# Swaps in an antibody Fv against HisH

The target is imidazole glycerol phosphate synthase subunit HisH.

Target sequence: CLGMQLLCAHSEEGDTACLGLIPATVRRFVERPGLRVPHMGWNGLSAQREHPLLHGLGESAQAYFVHSYAVPVNEWTLASADYGEPFSAVVARGNFHGMQFHPERSAAVGARLLRNFLEL

Starting Fv, numbered sequentially along each chain: VH: EVQLQQSGPELVKPGASVKVSCKASGYTDIYAFTYWVKQNHGESLEWIAYILLVNDKTFYNQKFQGKATVTLDKSSSTAFMHLNSLTSEDSAVYYCARGDGDEDFWGQGTLVTVSA VL: QAVVTQESALTTSPGETVTLTCRSSTGAITTNHLVNWVQEKPDHLFSGLIGVTSKRFPGVPARFSGSLTGDKAVLTITGAQTEDEAIYFCALKRNFRAVFGGGTKLTVL

Computed backbone of the complex, before any changes:
């Protein structure tokens, strides 16, 4: 994980200010029947724009997630996932990039994203 | 806003080469890309190639592999497409387009006519 | 290689709602195909309308909307106007490839 939540302006986890590199607030998932927190497991990625970091991902690319807090979809979101509501799976602002999922546990998708990042 | 200005029409003989330019003005995101499109007989569109601003990486449609070569001159904000070994089948209008993931902007087109 | 299919021509009247469709030979169109819609007006004037399935580009009138319905991508013009008479292309833009449909010629009478 590239520490996406730390890049943000604020987090609901402990009502904490973060680095402010991406002006967004990290929020806890809303619990509901059939939607357990933390979000654990494989989930699909939805591309939100054409971007070099997302090159080579398949139509049904999935990544592995383990987290209770997430960054809502915003103008810096490159890829989203859905867990009750959409959230940011990959973000970028300028030279700062973040992923919410575990690339090392996300098989070929994780490897592709890391390779793309190194080629930027 | 981004504006794309393409070079003027070309009339060339079979076997020749042509280089089409596409000059961008206005702000450009570092993750922007330029792609090229062929319009056959004023109807169908075929993508030719992409080139990325961030690292100059290129992606070609297999049909145009060996036919087209795309490059960038970042100092002049100009993209180029070189077409070699021209035949009458290459006669078409060629467009450049610039995308940044949010918007696509299109050039005005460059007519290439290959005539014996 | 995918073949992208659109209606060849459609006719509508000012004020009517018209729906243009876009299909892929390789299966259902999803949000990961990053569908774009492009308008061609006379004298080869190309303008982007919608990207990423449903995102209107700045300056594009609100009467244009994009969506996915079943296996298809759809462009809807709600309250068509005479200036909407044009050719409309969809494109599947994934992995820095752009596969265009054949285009739909929309006539507004």
């Amino acid at each position: 994980c590239l520490g996406m939540q730390l890049l943000c302006a604020h987090s609901e986890e402990g009502d904490t200010a973060c680095l402010g590199l991406i002006p967004a607030t990290v929020r806890r998932f809303v619990e509901r029947p059939g939607l357990r927190v933390p979000h654990m497991g494989w989930n699909g990625l939805s591309a939100q724009r054409e971007h070099p970091l997302l090159h080579g991902l398949g139509e049904s690319a999935q990544a592995y997630f383990v987290h209770s807090y997430a960054v809502p979809v915003n103008e810096w979101t490159l890829a989203s996932a859905d867990y009750g509501e959409p959230f940011s799976a990959v973000v970028a602002r300028g030279n700062f990039h973040g992923m919410q999922f575990h690339p090392e546990r996300s098989a070929a998708v994780g490897a592709r994203l890391l390779r793309n990042f190194l080629e930027l | 806003e981004v504006q794309l200005q393409q070079s003027g029409p070309e009339l060339v003989k079979p076997g020749a080469s042509v280089k089409v330019s596409c000059k961008a003005s206005g702000y450009t995101d570092i993750y922007a890309f330029t792609y090229w499109v062929k319009q056959n007989h004023g109807e169908s569109l075929e993508w030719i190639a992409y080139i990325l601003l961030v690292n100059d990486k290129t992606f070609y449609n297999q049909k145009f592999q060996g036919k087209a070569t795309v490059t960038l001159d970042k100092s002049s904000s100009t993209a180029f497409m070189h077409l070699n070994s021209l035949t009458s089948e290459d006669s078409a209008v060629y467009y450049c387009a610039r995308g940044d993931g949010d918007e696509d902007f299109w050039g005005q087109g460059t007519l290439v006519t290959v005539s014996a | 290689q995918a073949v992208v299919t659109q209606e060849s021509a459609l006719t509508t009247s000012p004020g009517e709602t018209v729906t243009l469709t876009c299909r892929s030979s390789t299966g259902a169109i999803t949000t990961n195909h990053l569908v774009n819609w492009v308008q061609e007006k006379p004298d080869h004037l190309f303008s982007g309308l919608i990207g990423v399935t449903s995102k209107r580009f700045p300056g594009v009138p609100a009467r244009f909307s994009g969506s996915l319905t079943g296996d298809k991508a759809v462009l809807t013009i709600t309250g068509a106007q005479t200036e909407d008479e044009a050719i409309y292309f969809c494109a599947l833009k994934r992995n820095f490839r752009a596969v265009f449909g054949g285009g739909t010629k929309l006539t507004v009478l």

All structures and binding effects here are computed from a model's assessment of the interface, not measured.

## Mutant 1: VH Phe59 to Met, VL Asn95 to Glu

VH Phe59 rested against target His55, and VL Asn95 hydrogen-bonded to the backbone of target Gly56. Predicted affinity fell sharply. The mutant could not be placed reliably, so neither swap could be singled out.

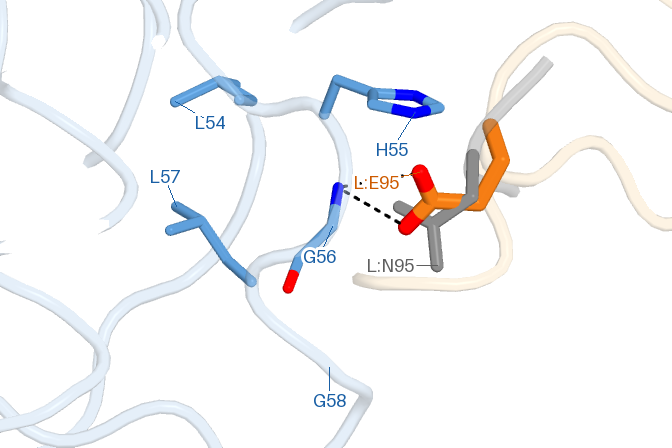
VL Asn95 to Glu near target Leu54 through Gly58, with the old side chain gray, the new one orange and the target blue. Dashes in these pictures mark polar contacts in a single prediction; only those that persist from model to model count as bonds in the text.

## Mutant 2: VH Leu52 to Phe, VL Leu34 to Phe

VH Leu52 touched target Pro52, while VL Leu34 lay against target Ala47, Arg49 and Glu50. The mutant scored below the parent. Both rings kept those partners and VL Phe34 added target Gln48, but VH Asp102 lost its salt bridge to target Arg49 and VH Tyr31 left target Pro52. The extra bulk may have shifted the fit.

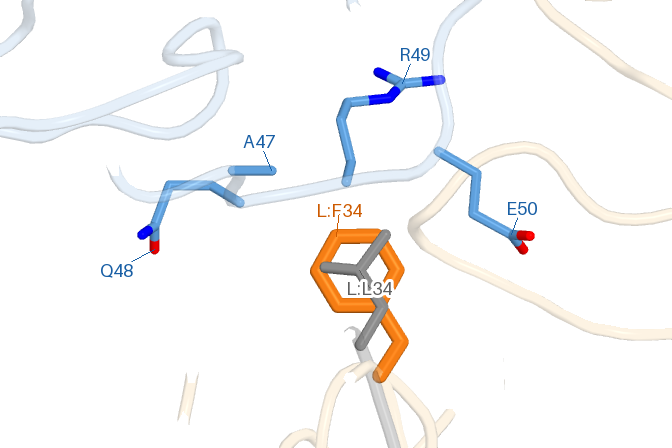
VL Leu34 to Phe beside target Ala47 through Glu50.

## Mutant 3: VH Phe33 to Ala, VL Leu34 to Phe

VH Phe33 leaned on target Glu50, which VL Leu34 also touched along with Ala47 and Arg49. This was a poorer predicted binder. VL Phe34 kept the leucine's partners, but VH Ala33 made no lasting contact, and VH Tyr50 lost its hydrogen bond to target Glu50. Removing the VH ring may have left that glutamate less well supported.

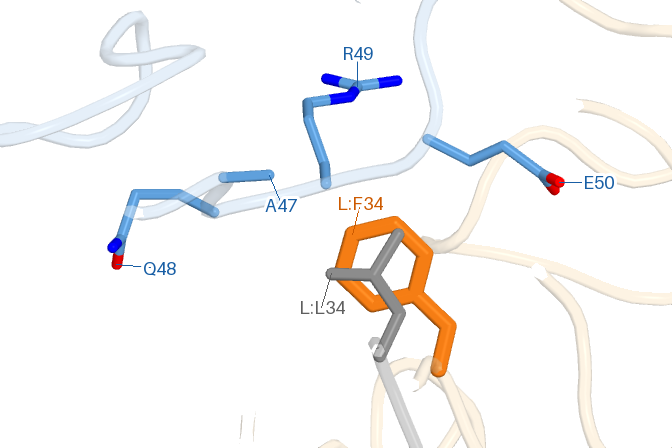
VL Leu34 to Phe with target Ala47, Gln48, Arg49 and Glu50.

## Mutant 4: VH Leu52 to Phe

The parent's leucine in CDR-H2 sat against target Pro52. With this swap alone, predicted binding was much weaker, and no dependable pose emerged. Both side chains are hydrophobic, so shape was the likely problem: a broad, rigid ring may not fit where a branched leucine does.

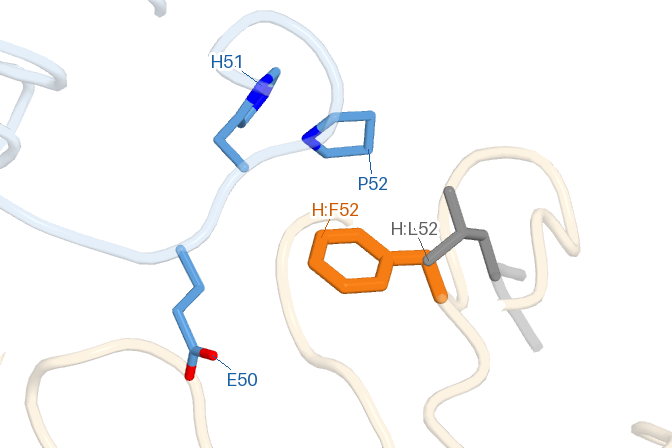
VH Leu52 to Phe near target Glu50, His51 and Pro52.

## Mutant 5: VH Phe33 to Ala, VH Glu103 to Leu

VH Phe33 contacted target Glu50, whereas VH Glu103 in CDR-H3 had no steady partner on the target. The pair was far inferior by the score, and its binding position was uncertain. Losing the ring was a plausible cause, as in mutant 3, though the second swap could have altered the loop.

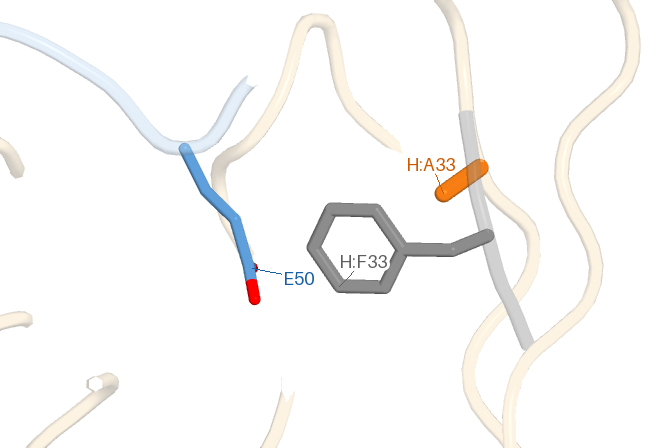
VH Phe33 to Ala beside target Glu50.

## Mutant 6: VL Leu34 to Phe

This CDR-L1 leucine touched target Ala47, Arg49 and Glu50. Predicted affinity was essentially unchanged, and the parent stayed. The ring met the same residues. VH Asp100 gained a backbone hydrogen bond to target Arg49, while VL Asn32 lost its bonds to the backbone of target Leu45 and Ala47, perhaps an even trade. That pointed to the VH swaps as the main liabilities in mutants 2 and 3.

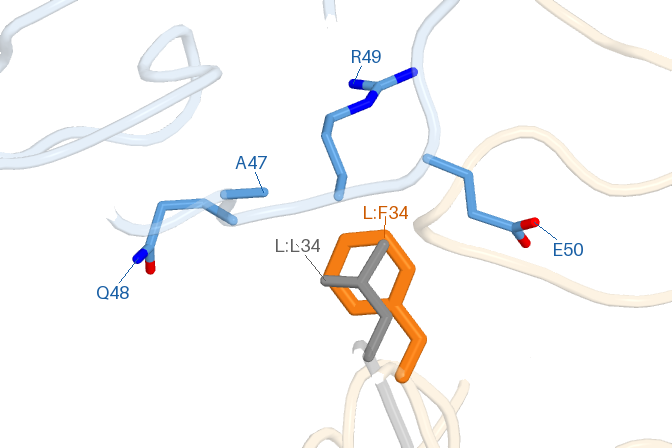
VL Leu34 to Phe alongside target Ala47 through Glu50.

## Mutant 7: VH Tyr50 to Asp, VH Asp102 to Lys

VH Tyr50 hydrogen-bonded to target Glu50, and VH Asp102 formed a salt bridge with target Arg49. The mutant scored above the parent and replaced it, carrying both swaps forward.

Each new residue sat near a like charge, VH Asp50 by target Glu50 and VH Lys102 by target Arg49, so simple charge matching did not explain the gain. The lysine did lie along Arg49 and hydrogen-bond to the backbone of target Glu75. Arg49 also found a new salt bridge with VH Asp29 and a backbone hydrogen bond from VH Asp100, while VH Asp104 no longer sat near target Glu50. These rearrangements may have outweighed the repulsion, but neither swap was tested alone.

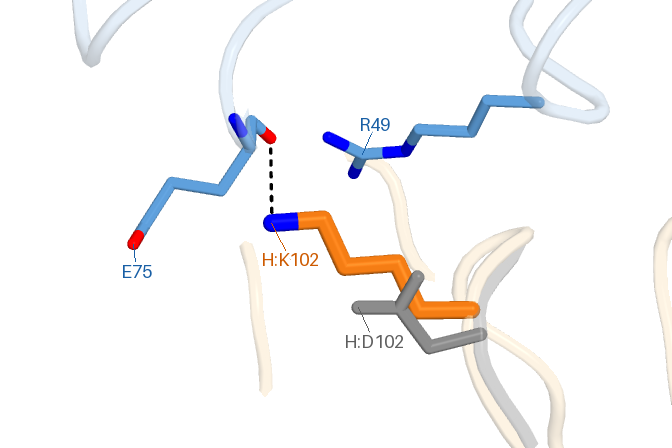
VH Asp102 to Lys with target Arg49 and Glu75.

## Mutant 8: VH Leu52 to Phe, VL Leu34 to Phe

In the new parent, VH Leu52 only grazed target Pro52, and VL Leu34 touched target Ala47 and Glu50. Predicted affinity dropped steeply. VH Phe52 met the proline more fully and VL Phe34 spanned target Ala47 through Glu50, yet VL Asn32 lost its bonds to the backbone of target Leu45 and Ala47, and VL His33 lost one to target Glu59. Added bulk apparently came at the expense of polar contacts.

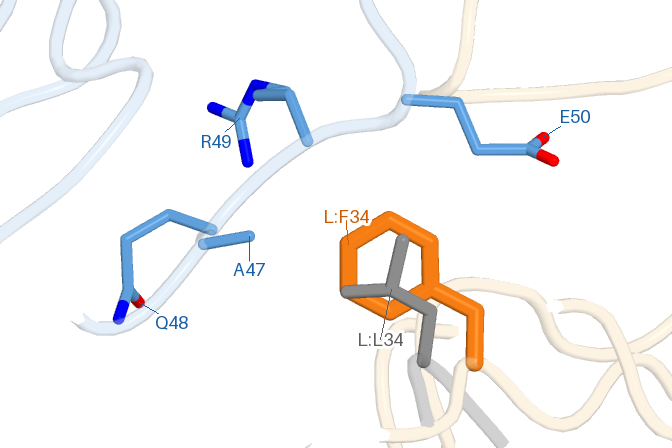
VL Leu34 to Phe next to target Ala47 through Glu50.

## Mutant 9: VH Leu52 to Phe, VH Thr58 to Ser

VH Leu52 brushed target Pro52, and VH Thr58 had no consistent target contact. The result was a much poorer predicted binder with no settled pose. Given mutant 4, the phenylalanine was the likelier cause.

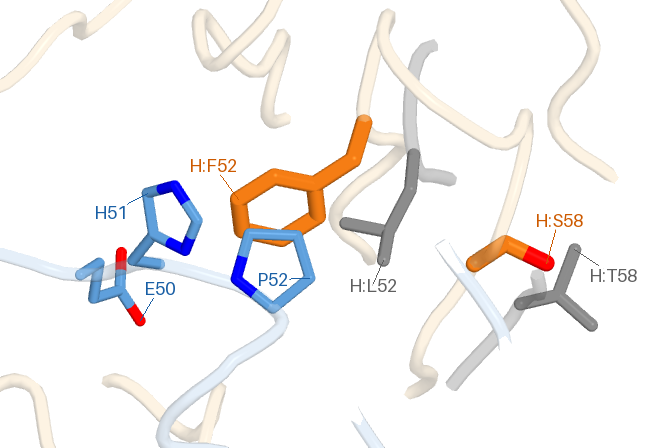
VH Leu52 to Phe and VH Thr58 to Ser, with target Glu50, His51 and Pro52.

## Mutant 10: VL Leu34 to His, VL Asn95 to Tyr

VL Leu34 lay against target Ala47 and Glu50, while VL Asn95 bonded to the backbone of target Gly56. This mutant scored far below the parent and could not be docked with confidence. As in mutant 1, a small amide suited to backbone bonding had been replaced, but the histidine could equally have been responsible.

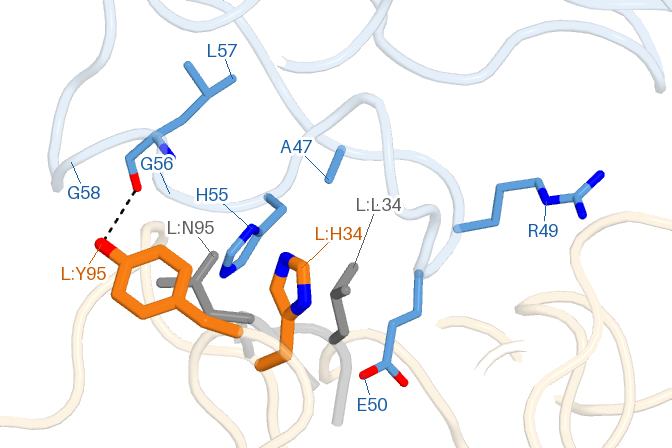
VL Asn95 to Tyr and VL Leu34 to His, with target Ala47, Arg49, Glu50 and His55 through Gly58.

## Mutant 11: VH Phe59 to Leu

The CDR-H2 phenylalanine rested on target His55. Predicted affinity rose, and this mutant became the parent. The leucine touched both His55 and Gly56 of the target. His55 also gained a hydrogen bond from VH Asp50 and contact with VH Leu52, while VH Val54 reached target Pro52. The smaller side chain probably let CDR-H2 settle closer, enough to offset losing the VH Asp29 salt bridge and the contacts of VH Tyr31 with target His97 and Leu120.

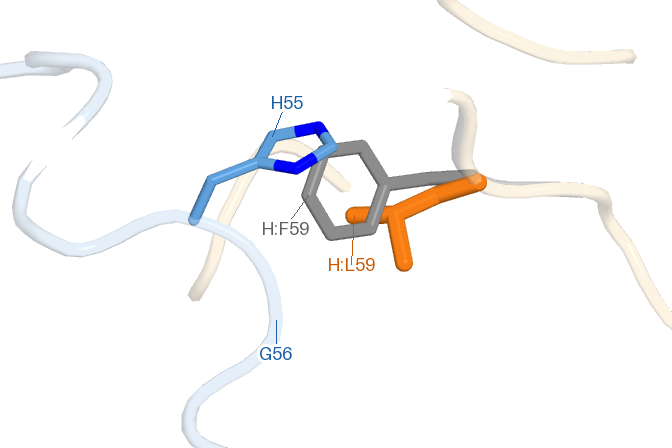
VH Phe59 to Leu by target His55 and Gly56, with the old binder laid onto the new pose.

## Mutant 12: VL Phe96 to Asn

This CDR-L3 ring contacted target Glu50, His51 and His55. Predicted binding was far weaker, with no trustworthy pose. A small polar amide presumably could not replace the broad surface that phenylalanine offered the two histidines.

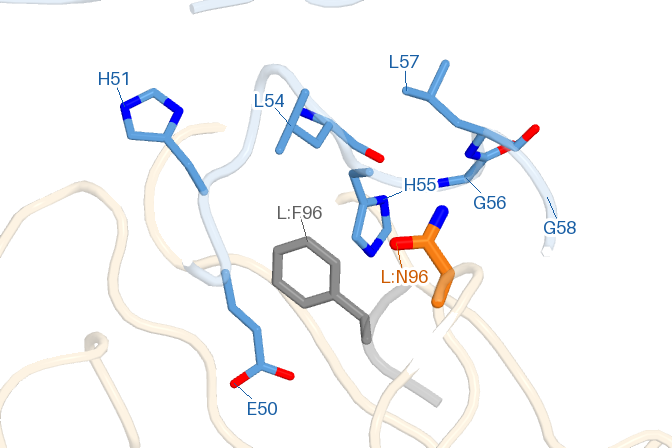
VL Phe96 to Asn laid onto the parent's pose, with target Glu50, His51 and Leu54 through Gly58.

## Mutant 13: VH Tyr31 to Arg, VL Phe96 to Ile

VH Tyr31 lay against target His51 and Pro52, and VL Phe96 against target Glu50, His51 and His55. The mutant was inferior by the score. VH Arg31 kept Pro52 and hydrogen-bonded to the backbone of target Gly94, but VL Ile96 only skimmed Glu50 and His55. Neither touched target His51, so the loss of both rings around it may explain the decline, though their shares could not be separated.

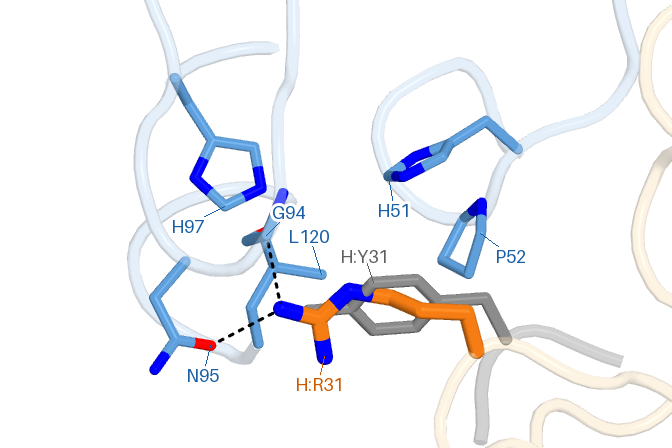
VH Tyr31 to Arg with target His51, Pro52, Gly94, Asn95, His97 and Leu120.

## Mutant 14: VH Phe33 to Asp

VH Phe33 in CDR-H1 still leaned on target Glu50. Predicted affinity fell a long way, and the model found no convincing placement. Aspartate removed the ring, as alanine had, and probably added repulsion with the glutamate.

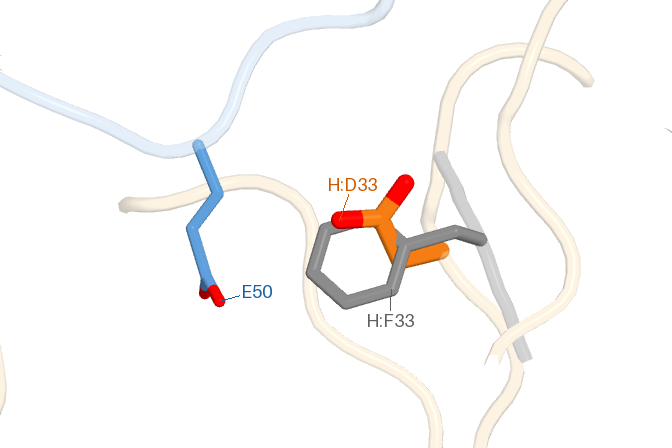
VH Phe33 to Asp laid onto the parent's pose beside target Glu50.

## Mutant 15: VH Leu52 to Glu, VL Asn32 to Asp

VH Leu52 now contacted target Pro52 and His55, while VL Asn32 lightly touched target Ser46. The pair scored far below the parent. VH Glu52 hydrogen-bonded to His55 but left Pro52, and VL Asp32 sat against Ser46. VH Asp100 and VL Arg94 also lost hydrogen bonds, to target Arg49 and Glu59 respectively. A charge may be a poor substitute for leucine beside the proline, although the VL swap could have contributed.

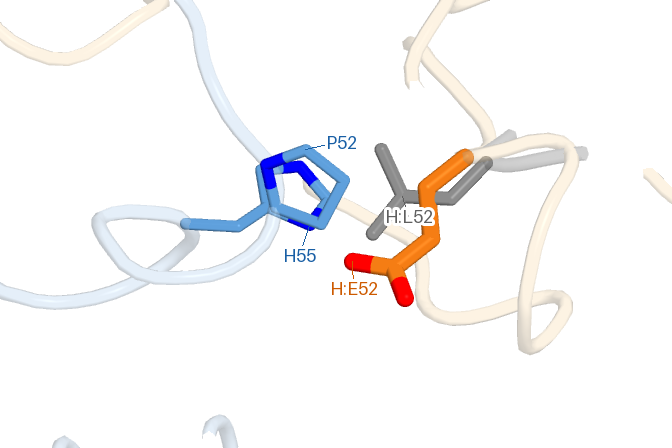
VH Leu52 to Glu with target Pro52 and His55.

## The resulting design

The best design was mutant 11, carrying VH Tyr50 to Asp, Phe59 to Leu and Asp102 to Lys, with VL unchanged. Its predicted binding was much stronger than the start's, and its modelled interface was moderately confident.

Final sequence: VH: EVQLQQSGPELVKPGASVKVSCKASGYTDIYAFTYWVKQNHGESLEWIADILLVNDKTLYNQKFQGKATVTLDKSSSTAFMHLNSLTSEDSAVYYCARGDGKEDFWGQGTLVTVSA VL: QAVVTQESALTTSPGETVTLTCRSSTGAITTNHLVNWVQEKPDHLFSGLIGVTSKRFPGVPARFSGSLTGDKAVLTITGAQTEDEAIYFCALKRNFRAVFGGGTKLTVL

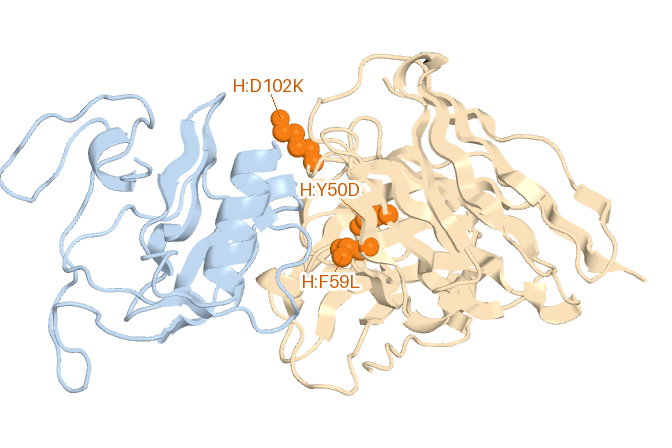
The final complex, with the target pale blue, the binder pale orange and the changed side chains as orange spheres.

## What this target wants

The predictions favor a binder centered on target Arg49 through Gly58. Aromatic rings suited VH 33 and VL 96, around target Glu50, His51 and His55, and VH Tyr31 covered His51 and Pro52. Leucine was preferred over phenylalanine at VH 52 and 59, along target Pro52, His55 and Gly56. VL 34 accepted either in the starting design.

The favored polar arrangement included VH Asp50 bonding to target His55 and VL Asn95 to the backbone of target Gly56 and Leu57. Salt bridges from VL Lys93 to target Glu50 and VH Lys57 to target Glu119 persisted, but were never tested by a swap. VH Lys102 was supported only together with VH Asp50.

The predictions argue against a ring at VH 52, an acid at VH 33 and a small polar residue at VL 96. Less firmly, since the evidence came from paired swaps, they also discourage alanine at VH 33, an acid at VH 52 and replacing VL Asn95.